Scientist: The target is a LysR substrate binding domain-containing protein from Myxococcota.

Target sequence: MVSVRLTDSFRFIVVGAPGYLDKHGTPEHPEDLLHHECLTFRSDTTGSLYAWELERGRRTWRVPVRGSLVVNDGLFCTAWAEQGLGLAYVMEPLVKEQLRTGSLRRVLEPYAADVPGFFLYSPSRAQSSAPLRLFVATIRELTAKPGAAKMKT

Starting minibinder sequence: MRERRIRVEPGDEVGRFSAALFLPPPGFPADAVTVALPPPERYREPLLDLFDLVAERRPNLEILVQPRRDRETGEDYLRIALAFKEN

The predicted pose of the binder on its target:
Amino acid sequence: MVSVRLTDSFRFIVVGAPGYLDKHGTPEHPEDLLHHECLTFRSDTTGSLYAWELERGRRTWRVPVRGSLVVNDGLFCTAWAEQGLGLAYVMEPLVKEQLRTGSLRRVLEPYAADVPGFFLYSPSRAQSSAPLRLFVATIRELTAKPGAAKMKT
Amino acid sequence: MRERRIRVEPGDEVGRFSAALFLPPPGFPADAVTVALPPPERYREPLLDLFDLVAERRPNLEILVQPRRDRETGEDYLRIALAFKEN
């Protein structure tokens, strides 16, 4: 068995559109999320709403967020957050364009949860598989950190 | 709601390093590669979203995900089977 790094380290962050934040205020502590529209989804496997995990130092919060819109796909949460319908909890690399343009802004940044990255385990013979190589390469492309050193050419 | 591009099917309780885990799932191409991705619980749904993006970017790549629980440890993981689609 061998391990393959699937992603670099990244953060889960809370984001909201400027229009939403202007209208409803900016949360300053994880517990403030309980007073916001949180665009969340129901877990396919548990049936429960997905709780948002935040951390600072050794402290952690698992916030049972609420909202009037519950979806089955976290990608809709990002799109709806861009429209100002609420806050979303996202993998930071997946919203790098929205952060760059300002259609979404980070909130609660001191509480962002750090993730060291995901690893894939496989038999060593699987490493020559073209489907696996394409899968890994595509994930690395999608999750490349924003603001990485400029690449030539 | 938006339909997922990947296939997600429930799995059984198999040890995540068992040799049986790495056989192609029933109905999946016989030359498929199978891998395991732990730990899945709190990251499961974000990972499924990420895999949907992969399938969108690479429409010839078939992705089957089976959330599983290791029988011996009780830990959750994802079994992922990958193959190119047949024309």
């Amino acid at each position: 068995m061998v391990s393959v790094r699937l992603t670099d380290s990244f953060r889960f962050i809370v984001v909201g559109a400027p229009g939403y934040l202007d209208k409803h205020g900016t949360p300053e502590h994880p517990e403030d999320l309980l007073h916001h529209e949180c665009l969340t989804f129901r877990s396919d496997t548990t049936g429960s709403l997905y709780a948002w995990e935040l951390e600072r130092g050794r402290r952690t919060w698992r916030v049972p967020v609420r909202g009037s819109l519950v979806v089955n796909d976290g990608l809709f949460c990002t799109a709806w957050a861009e429209q100002g319908l609420g806050l979303a909890y996202v993998m930071e690399p997946l919203v790098k364009e929205q952060l760059r343009t300002g259609s979404l802004r980070r909130v609660l940044e001191p509480y962002a949860a750090d993730v060291p990255g995901f690893f894939l385990y496989s038999p060593s013979r699987a490493q020559s598989s073209a489907p696996l190589r394409l899968f890994v390469a595509t994930i690395r492309e999608l999750t490349a950190k924003p603001g990485a050193a400029k690449m030539k050419t | 709601m938006r339909e997922r591009r990947i296939r997600v099917e429930p799995g059984d309780e198999v040890g995540r390093f068992s040799a049986a885990l790495f056989l192609p799932p029933p109905g999946f191409p016989a030359d498929a590669v199978t891998v395991a991705l732990p730990p899945p619980e709190r990251y499961r749904e974000p990972l499924l979203d990420l895999f949907d993006l992969v399938a969108e970017r690479r429409p010839n790549l078939e992705i089957l995900v089976q959330p599983r629980r290791d029988r011996e440890t009780g830990e959750d993981y994802l079994r992922i089977a990958l193959a190119f689609k047949e024309n």

Colleague: All the structures and effects on binding here are computed predictions, not laboratory measurements.

Scientist: Would you keep or drop the binder variant with Leu37 to Tyr and Asn60 to His?

Colleague: Either way; predicted binding doesn't shift, so we stay with the parent sequence. Leu37, on the binder's second strand, rests against target Leu6, Phe119 and Leu120. Tyrosine trades Leu6 for target Tyr121 and adds a backbone hydrogen bond with Phe119. In a binder loop, Asn60 only grazes target Leu134, and histidine finds no lasting partner.

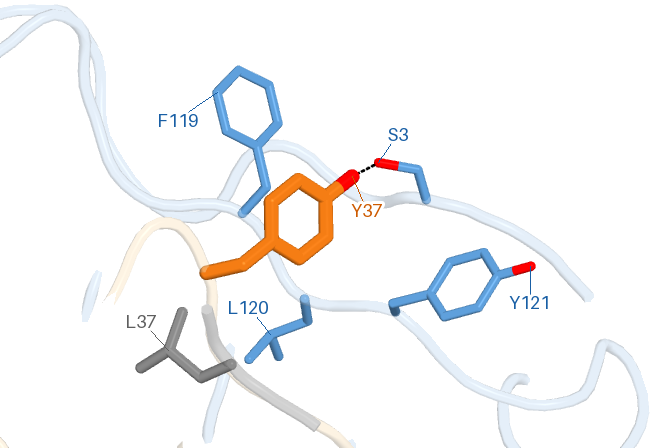
Leu37 to Tyr near target Phe119, Leu120 and Tyr121, with the old side chain overlaid in gray, the new one in orange and target residues in blue. Here and below, any dashes link polar atoms that lie close in one sampled model; a bond that most other predictions lack is treated as absent in the text.

Scientist: Does Arg57 to Tyr with Ala83 to Val reduce binding?

Colleague: Yes, predicted binding falls sharply. Arg57, on the binder's second helix, lies against target Thr138 and forms a salt bridge with Glu141, while Ala83 on the fourth strand just brushes target Pro131. The variant cannot be placed reliably on the target. Losing the charge or adding bulk could be responsible, but the mutations' effects can't be separated.

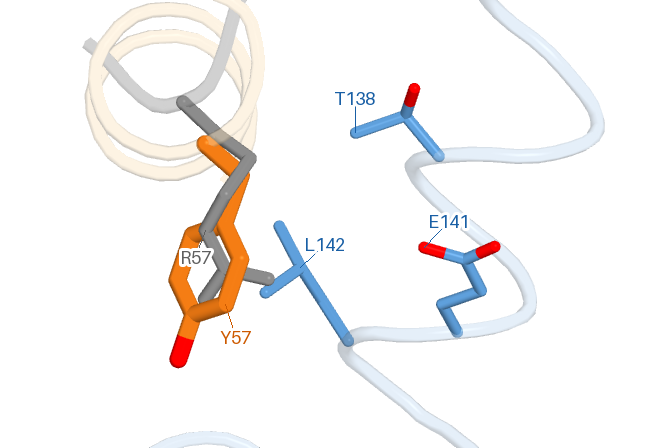
Arg57 to Tyr, with target Thr138, Glu141 and Leu142.

Scientist: Should the Asp49 to Ile variant bind worse than the parent sequence?

Colleague: No, it is expected to bind about the same, and Asp49 stays. This second-helix aspartate hydrogen bonds to the backbone of target Gly74 but sits near the similarly charged Asp73. Isoleucine instead touches target Phe41, Gly74 and Leu75. The new packing and reduced repulsion may offset the lost bond.

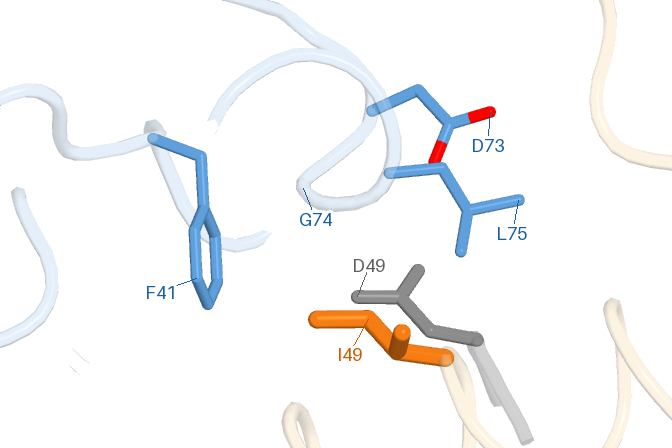
Asp49 to Ile, with target Phe41, Asp73, Gly74 and Leu75.

Scientist: Would you keep or drop Leu37 to Ala?

Colleague: Either would do; modelled binding is unchanged, so leucine remains. Alanine gives up the strand's contacts with target Leu6, Phe119 and Leu120. Since both tyrosine and alanine are tolerated, this side chain probably contributes little despite touching the target.

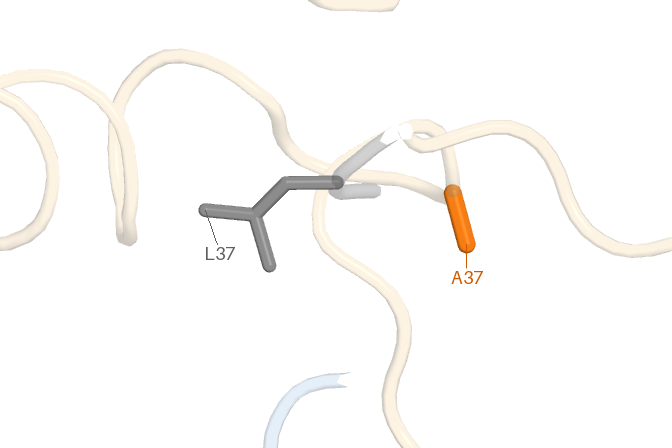
Leu37 to Ala, with the old binder overlaid on the new pose and no target residue near enough to draw.

Scientist: Does Phe22 to Leu with Leu53 to Arg weaken binding?

Colleague: No, binding holds in the prediction, though neither is adopted. Shrinking Phe22 on the first helix removes contacts with target Met1 and Pro123. On the second helix, Arg53 loses leucine's contact with target Leu75 but still lies against Leu94 and hydrogen bonds to its backbone. Arginine's long hydrocarbon stem may partly stand in for leucine.

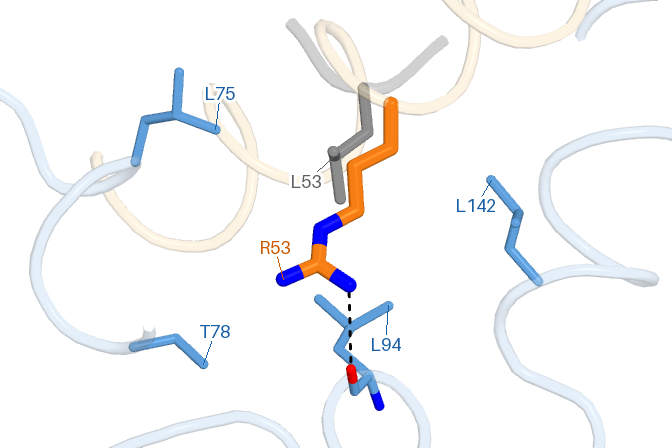
Leu53 to Arg, with target Leu75, Thr78, Leu94 and Leu142.

Scientist: Should we expect worse binding from Met1 to Ser with Pro46 to Met?

Colleague: No, it is predicted to match the parent sequence, which we retain. The binder's first residue moves from target Asn72 to Phe76. In the second helix, position 46 keeps target Phe12 and exchanges Tyr50 for Tyr89, so a nonpolar side chain still meets aromatic rings, plausibly an even trade.

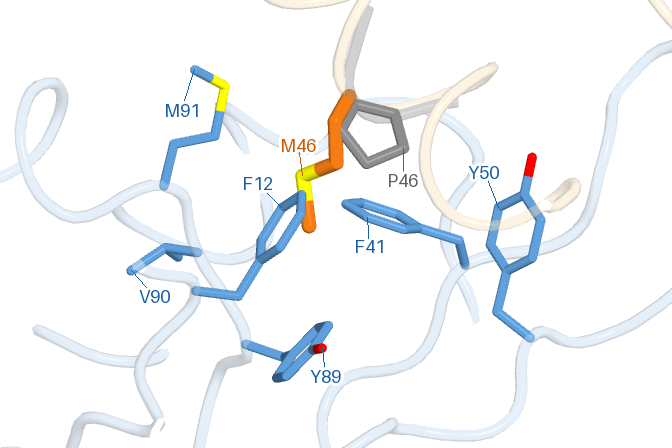
Pro46 to Met, with target Phe12, Tyr50 and Tyr89 among its neighbours.

Scientist: Is Tyr43 to Lys one to keep or drop?

Colleague: Drop it; predicted binding suffers. Tyr43, early in the second helix, nestles against target Phe12, Val115 and Phe118. Lysine only skims target Tyr50 and Glu53, and the binder shifts, losing contacts elsewhere. That hydrophobic patch seems to suit a broad ring better than a flexible, charged chain.

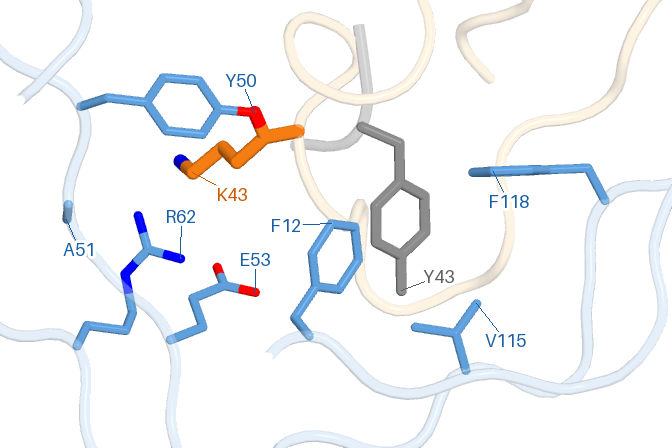
Tyr43 to Lys, with target Phe12, Tyr50, Glu53, Val115 and Phe118.

Scientist: Does Ile80 to Val reduce binding?

Colleague: No, computed binding holds, and without a gain Ile80 stays. From the fourth strand it contacts target Phe135, which the shorter valine hardly reaches. This particular contact appears dispensable.

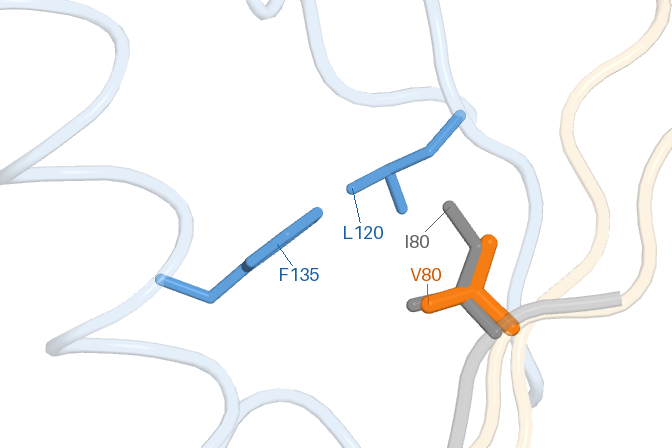
Ile80 to Val, with target Leu120 and Phe135.

Scientist: Should Leu50 to Phe bind worse than the parent sequence?

Colleague: Yes, it is predicted to bind worse. Leu50, midway along the second helix, touches target Leu142. Phenylalanine also reaches target Leu94, Ile139 and Thr143, so the added contacts don't explain the decline. Perhaps the rigid ring is too bulky for the helix to settle well.

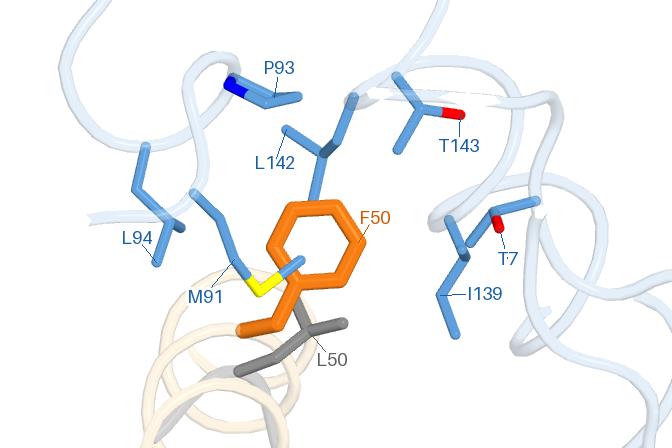
Leu50 to Phe, with target Leu94, Ile139, Leu142 and Thr143.

Scientist: And Leu50 to Arg, keep or drop?

Colleague: Drop it; predicted binding suffers badly. No trustworthy bound arrangement emerges, so there are no new contacts to describe. The likely problem is burying a charge in the hydrophobic surroundings of target Leu142.

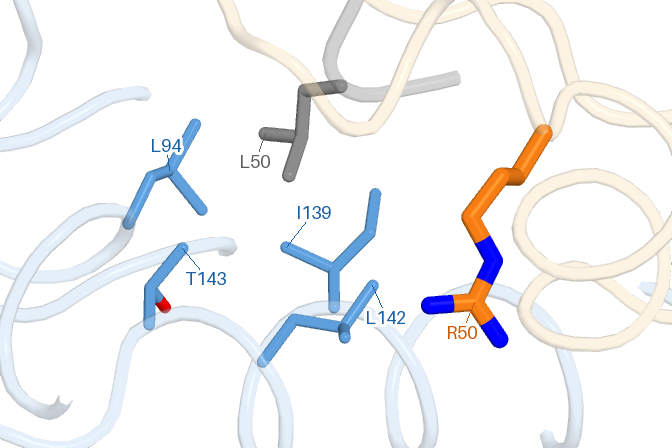
Leu50 to Arg, overlaid on the earlier pose beside target Leu94, Ile139, Leu142 and Thr143.

Scientist: Does Leu82 to Arg reduce binding?

Colleague: Yes, the predicted loss is large. Leu82 on the fourth strand sits against target Leu132 and Phe135. Arginine holds no consistent contact, and the binder changes position. These nonpolar residues offer nothing to compensate a charge, which suggests the leucine is a hydrophobic anchor.

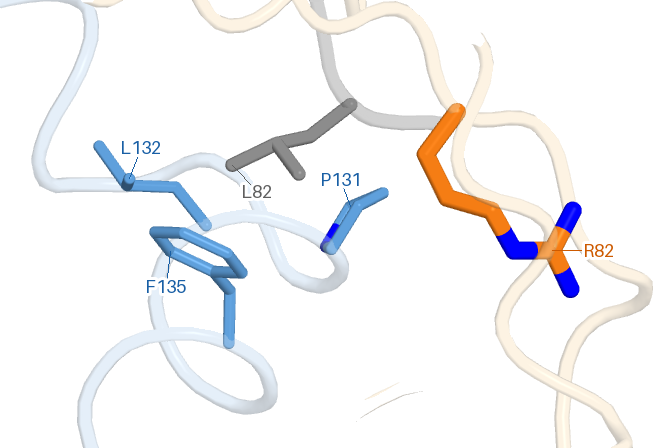
Leu82 to Arg, with target Pro131, Leu132 and Phe135.

Scientist: Would the Leu50 to Met variant bind worse than the parent sequence?

Colleague: No, about the same in the prediction, so we keep leucine. Methionine contacts target Met91, Leu94 and Ile139 in place of Leu142. Taken with phenylalanine and arginine, this suggests the site wants a nonpolar side chain of moderate bulk that can adapt its shape.

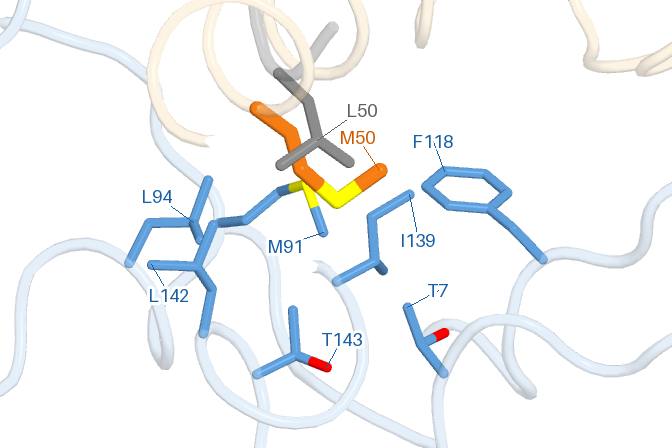
Leu50 to Met, with target Met91, Leu94, Ile139 and Leu142.

Scientist: Would you keep or drop Ala30 to Pro with Arg58 to His?

Colleague: Keep it; predicted binding improves, and this becomes the parent sequence. Both positions are in binder loops. Residue 30 has no stable target contact before or after, though proline may stiffen its loop. His58 preserves the packing against target Leu134 and Thr138 and the hydrogen bond to Thr138, but loses arginine's salt bridge to Glu141. Elsewhere, binder Glu3 gains a backbone hydrogen bond with target Asn72. The local contacts don't explain the gain, and neither mutation can take the credit alone.

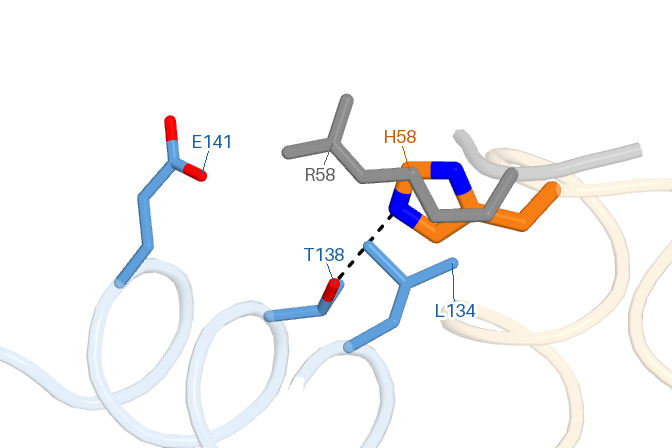
Arg58 to His, with target Leu134, Thr138 and Glu141.

Scientist: Does Phe17 to Leu reduce binding from there?

Colleague: No, modelled binding holds, and the parent sequence stands. Phe17 on the first helix touches target Met1 and Tyr121, while leucine maintains neither contact. As with binder Phe22, the ring seems to be peripheral.

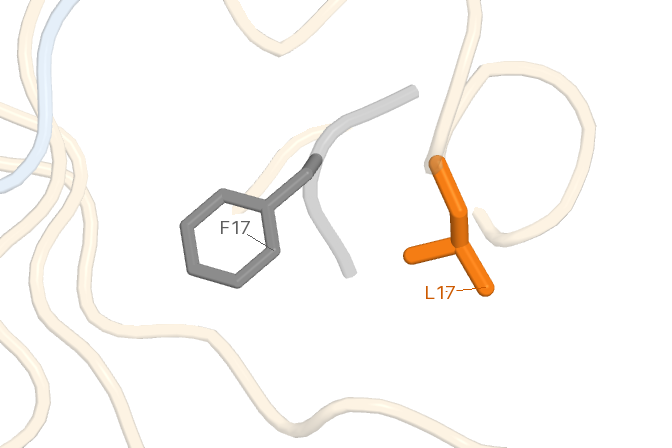
Phe17 to Leu, with the old binder overlaid on the new pose and no target residue within drawing range.

Scientist: Should Glu3 to Arg with Ala36 to Ile bind worse?

Colleague: No, it is expected to bind about equally, so neither carries forward. In the binder's opening loop, Arg3 replaces a like-charge approach to target Asp73 with a salt bridge and keeps the backbone bond to Asn72. On the second strand, Ile36 keeps alanine's backbone bond to target Tyr121. Those main-chain bonds may matter more than the side chains here.

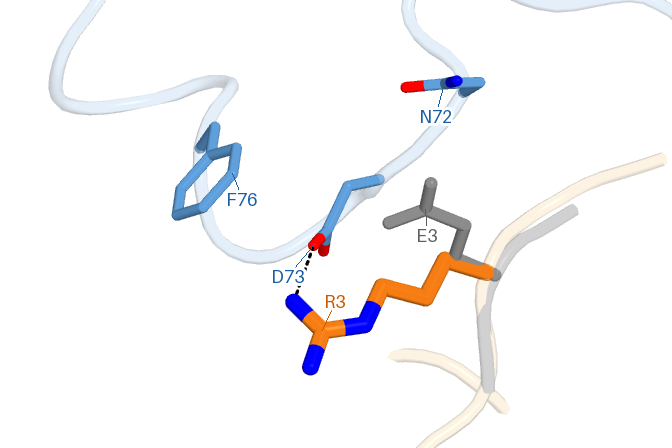
Glu3 to Arg, with target Asn72, Asp73 and Phe76.

Scientist: Would you keep the Glu45 to Asp variant or drop it?

Colleague: Drop it; computed binding suffers. Glu45 on the second helix lies against target Phe41 and hydrogen bonds to the backbone of Asp44. Aspartate, one carbon shorter, bonds to the backbone of target Phe41 instead and touches Phe41 and Tyr50. Binder Glu3 also loses its backbone bond to target Asn72. With the charge unchanged, reach is the likely issue.

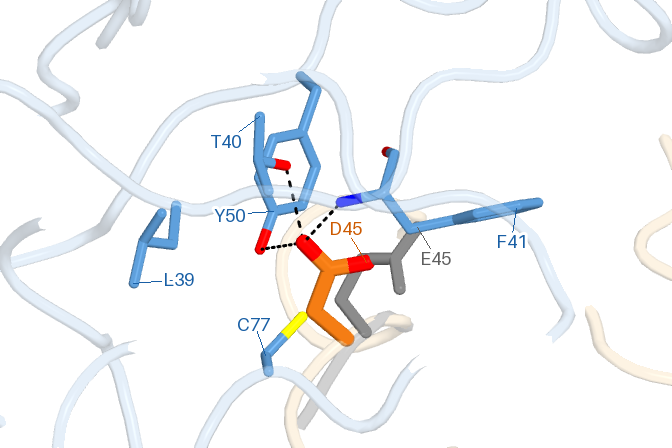
Glu45 to Asp, with the old binder overlaid on the new pose near target Phe41 and Tyr50.

Scientist: Does Pro38 to Phe reduce binding?

Colleague: No, it increases predicted binding and joins the parent sequence. This loop residue, just after the second strand, contacts target Tyr121 in both versions. Elsewhere, binder Glu45 gains a hydrogen bond to target Ser43, and binder Asp52 meets target Leu75. An aromatic ring may fit the tyrosine better, or removing proline may let the loop relax.

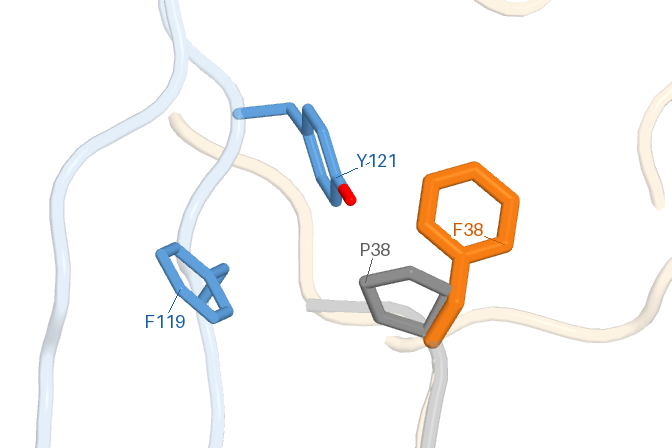
Pro38 to Phe, with target Phe119 and Tyr121.

Scientist: Should Asp49 to Glu bind worse than this parent sequence?

Colleague: Yes, the prediction is worse, so we drop it. Asp49 now only brushes target Gly74 and Leu75. Glutamate reaches target Thr78 with a hydrogen bond, but the binder's opening loop rearranges: Arg2 leaves target Phe41, and Glu3 loses its backbone bond to target Asn72. Isoleucine is tolerated here in the starting design, so the trouble may be the longer acidic chain disturbing that loop.

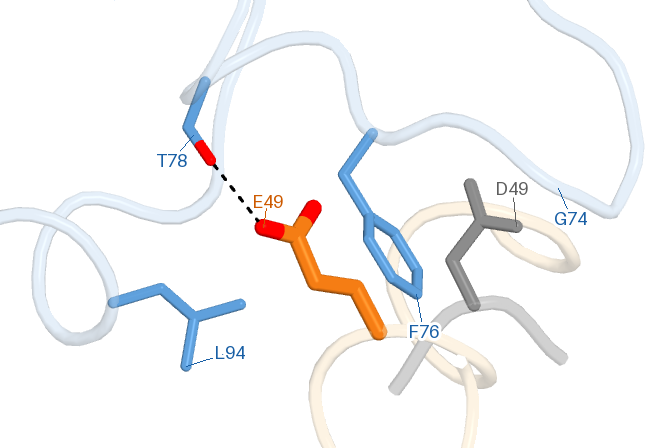
Asp49 to Glu, with target Gly74, Phe76, Thr78 and Leu94.

Scientist: Which design comes out best overall?

Colleague: The predictions favor the one carrying Ala30 to Pro, Pro38 to Phe and Arg58 to His, whose interface is modelled with confidence.

Final sequence: MRERRIRVEPGDEVGRFSAALFLPPPGFPPDAVTVALFPPERYREPLLDLFDLVAERHPNLEILVQPRRDRETGEDYLRIALAFKEN

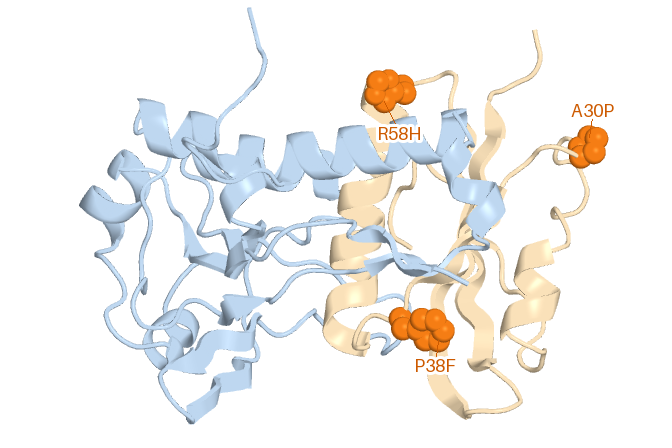
The whole final complex, with the target in pale blue, the binder in pale orange and the side chains that differ from the start as orange spheres.

Scientist: So what does this target want from a binder?

Colleague: The predictions favor well-fitted hydrophobic anchors. That means an aromatic ring at binder position 43 against target Phe12, Val115 and Phe118; leucine or methionine at 50 near target Leu94 and Leu142; and a nonpolar residue like leucine at 82 against target Leu132 and Phe135. Around these, they favor phenylalanine at 38 beside target Tyr121, glutamate's reach at 45, and backbone hydrogen bonds to target Asn72 and Tyr121. Binder Pro30 and His58 are supported only as a pair, while positions 17, 37 and 80 tolerate smaller side chains.

They argue against a positive charge at 43, 50 or 82, a bulky ring at 50, shortening the acid at 45, lengthening the one at 49, and combining Tyr57 with Val83 in the binder. Extra contacts alone don't ensure better predicted binding; size and polarity appear to have to suit the site.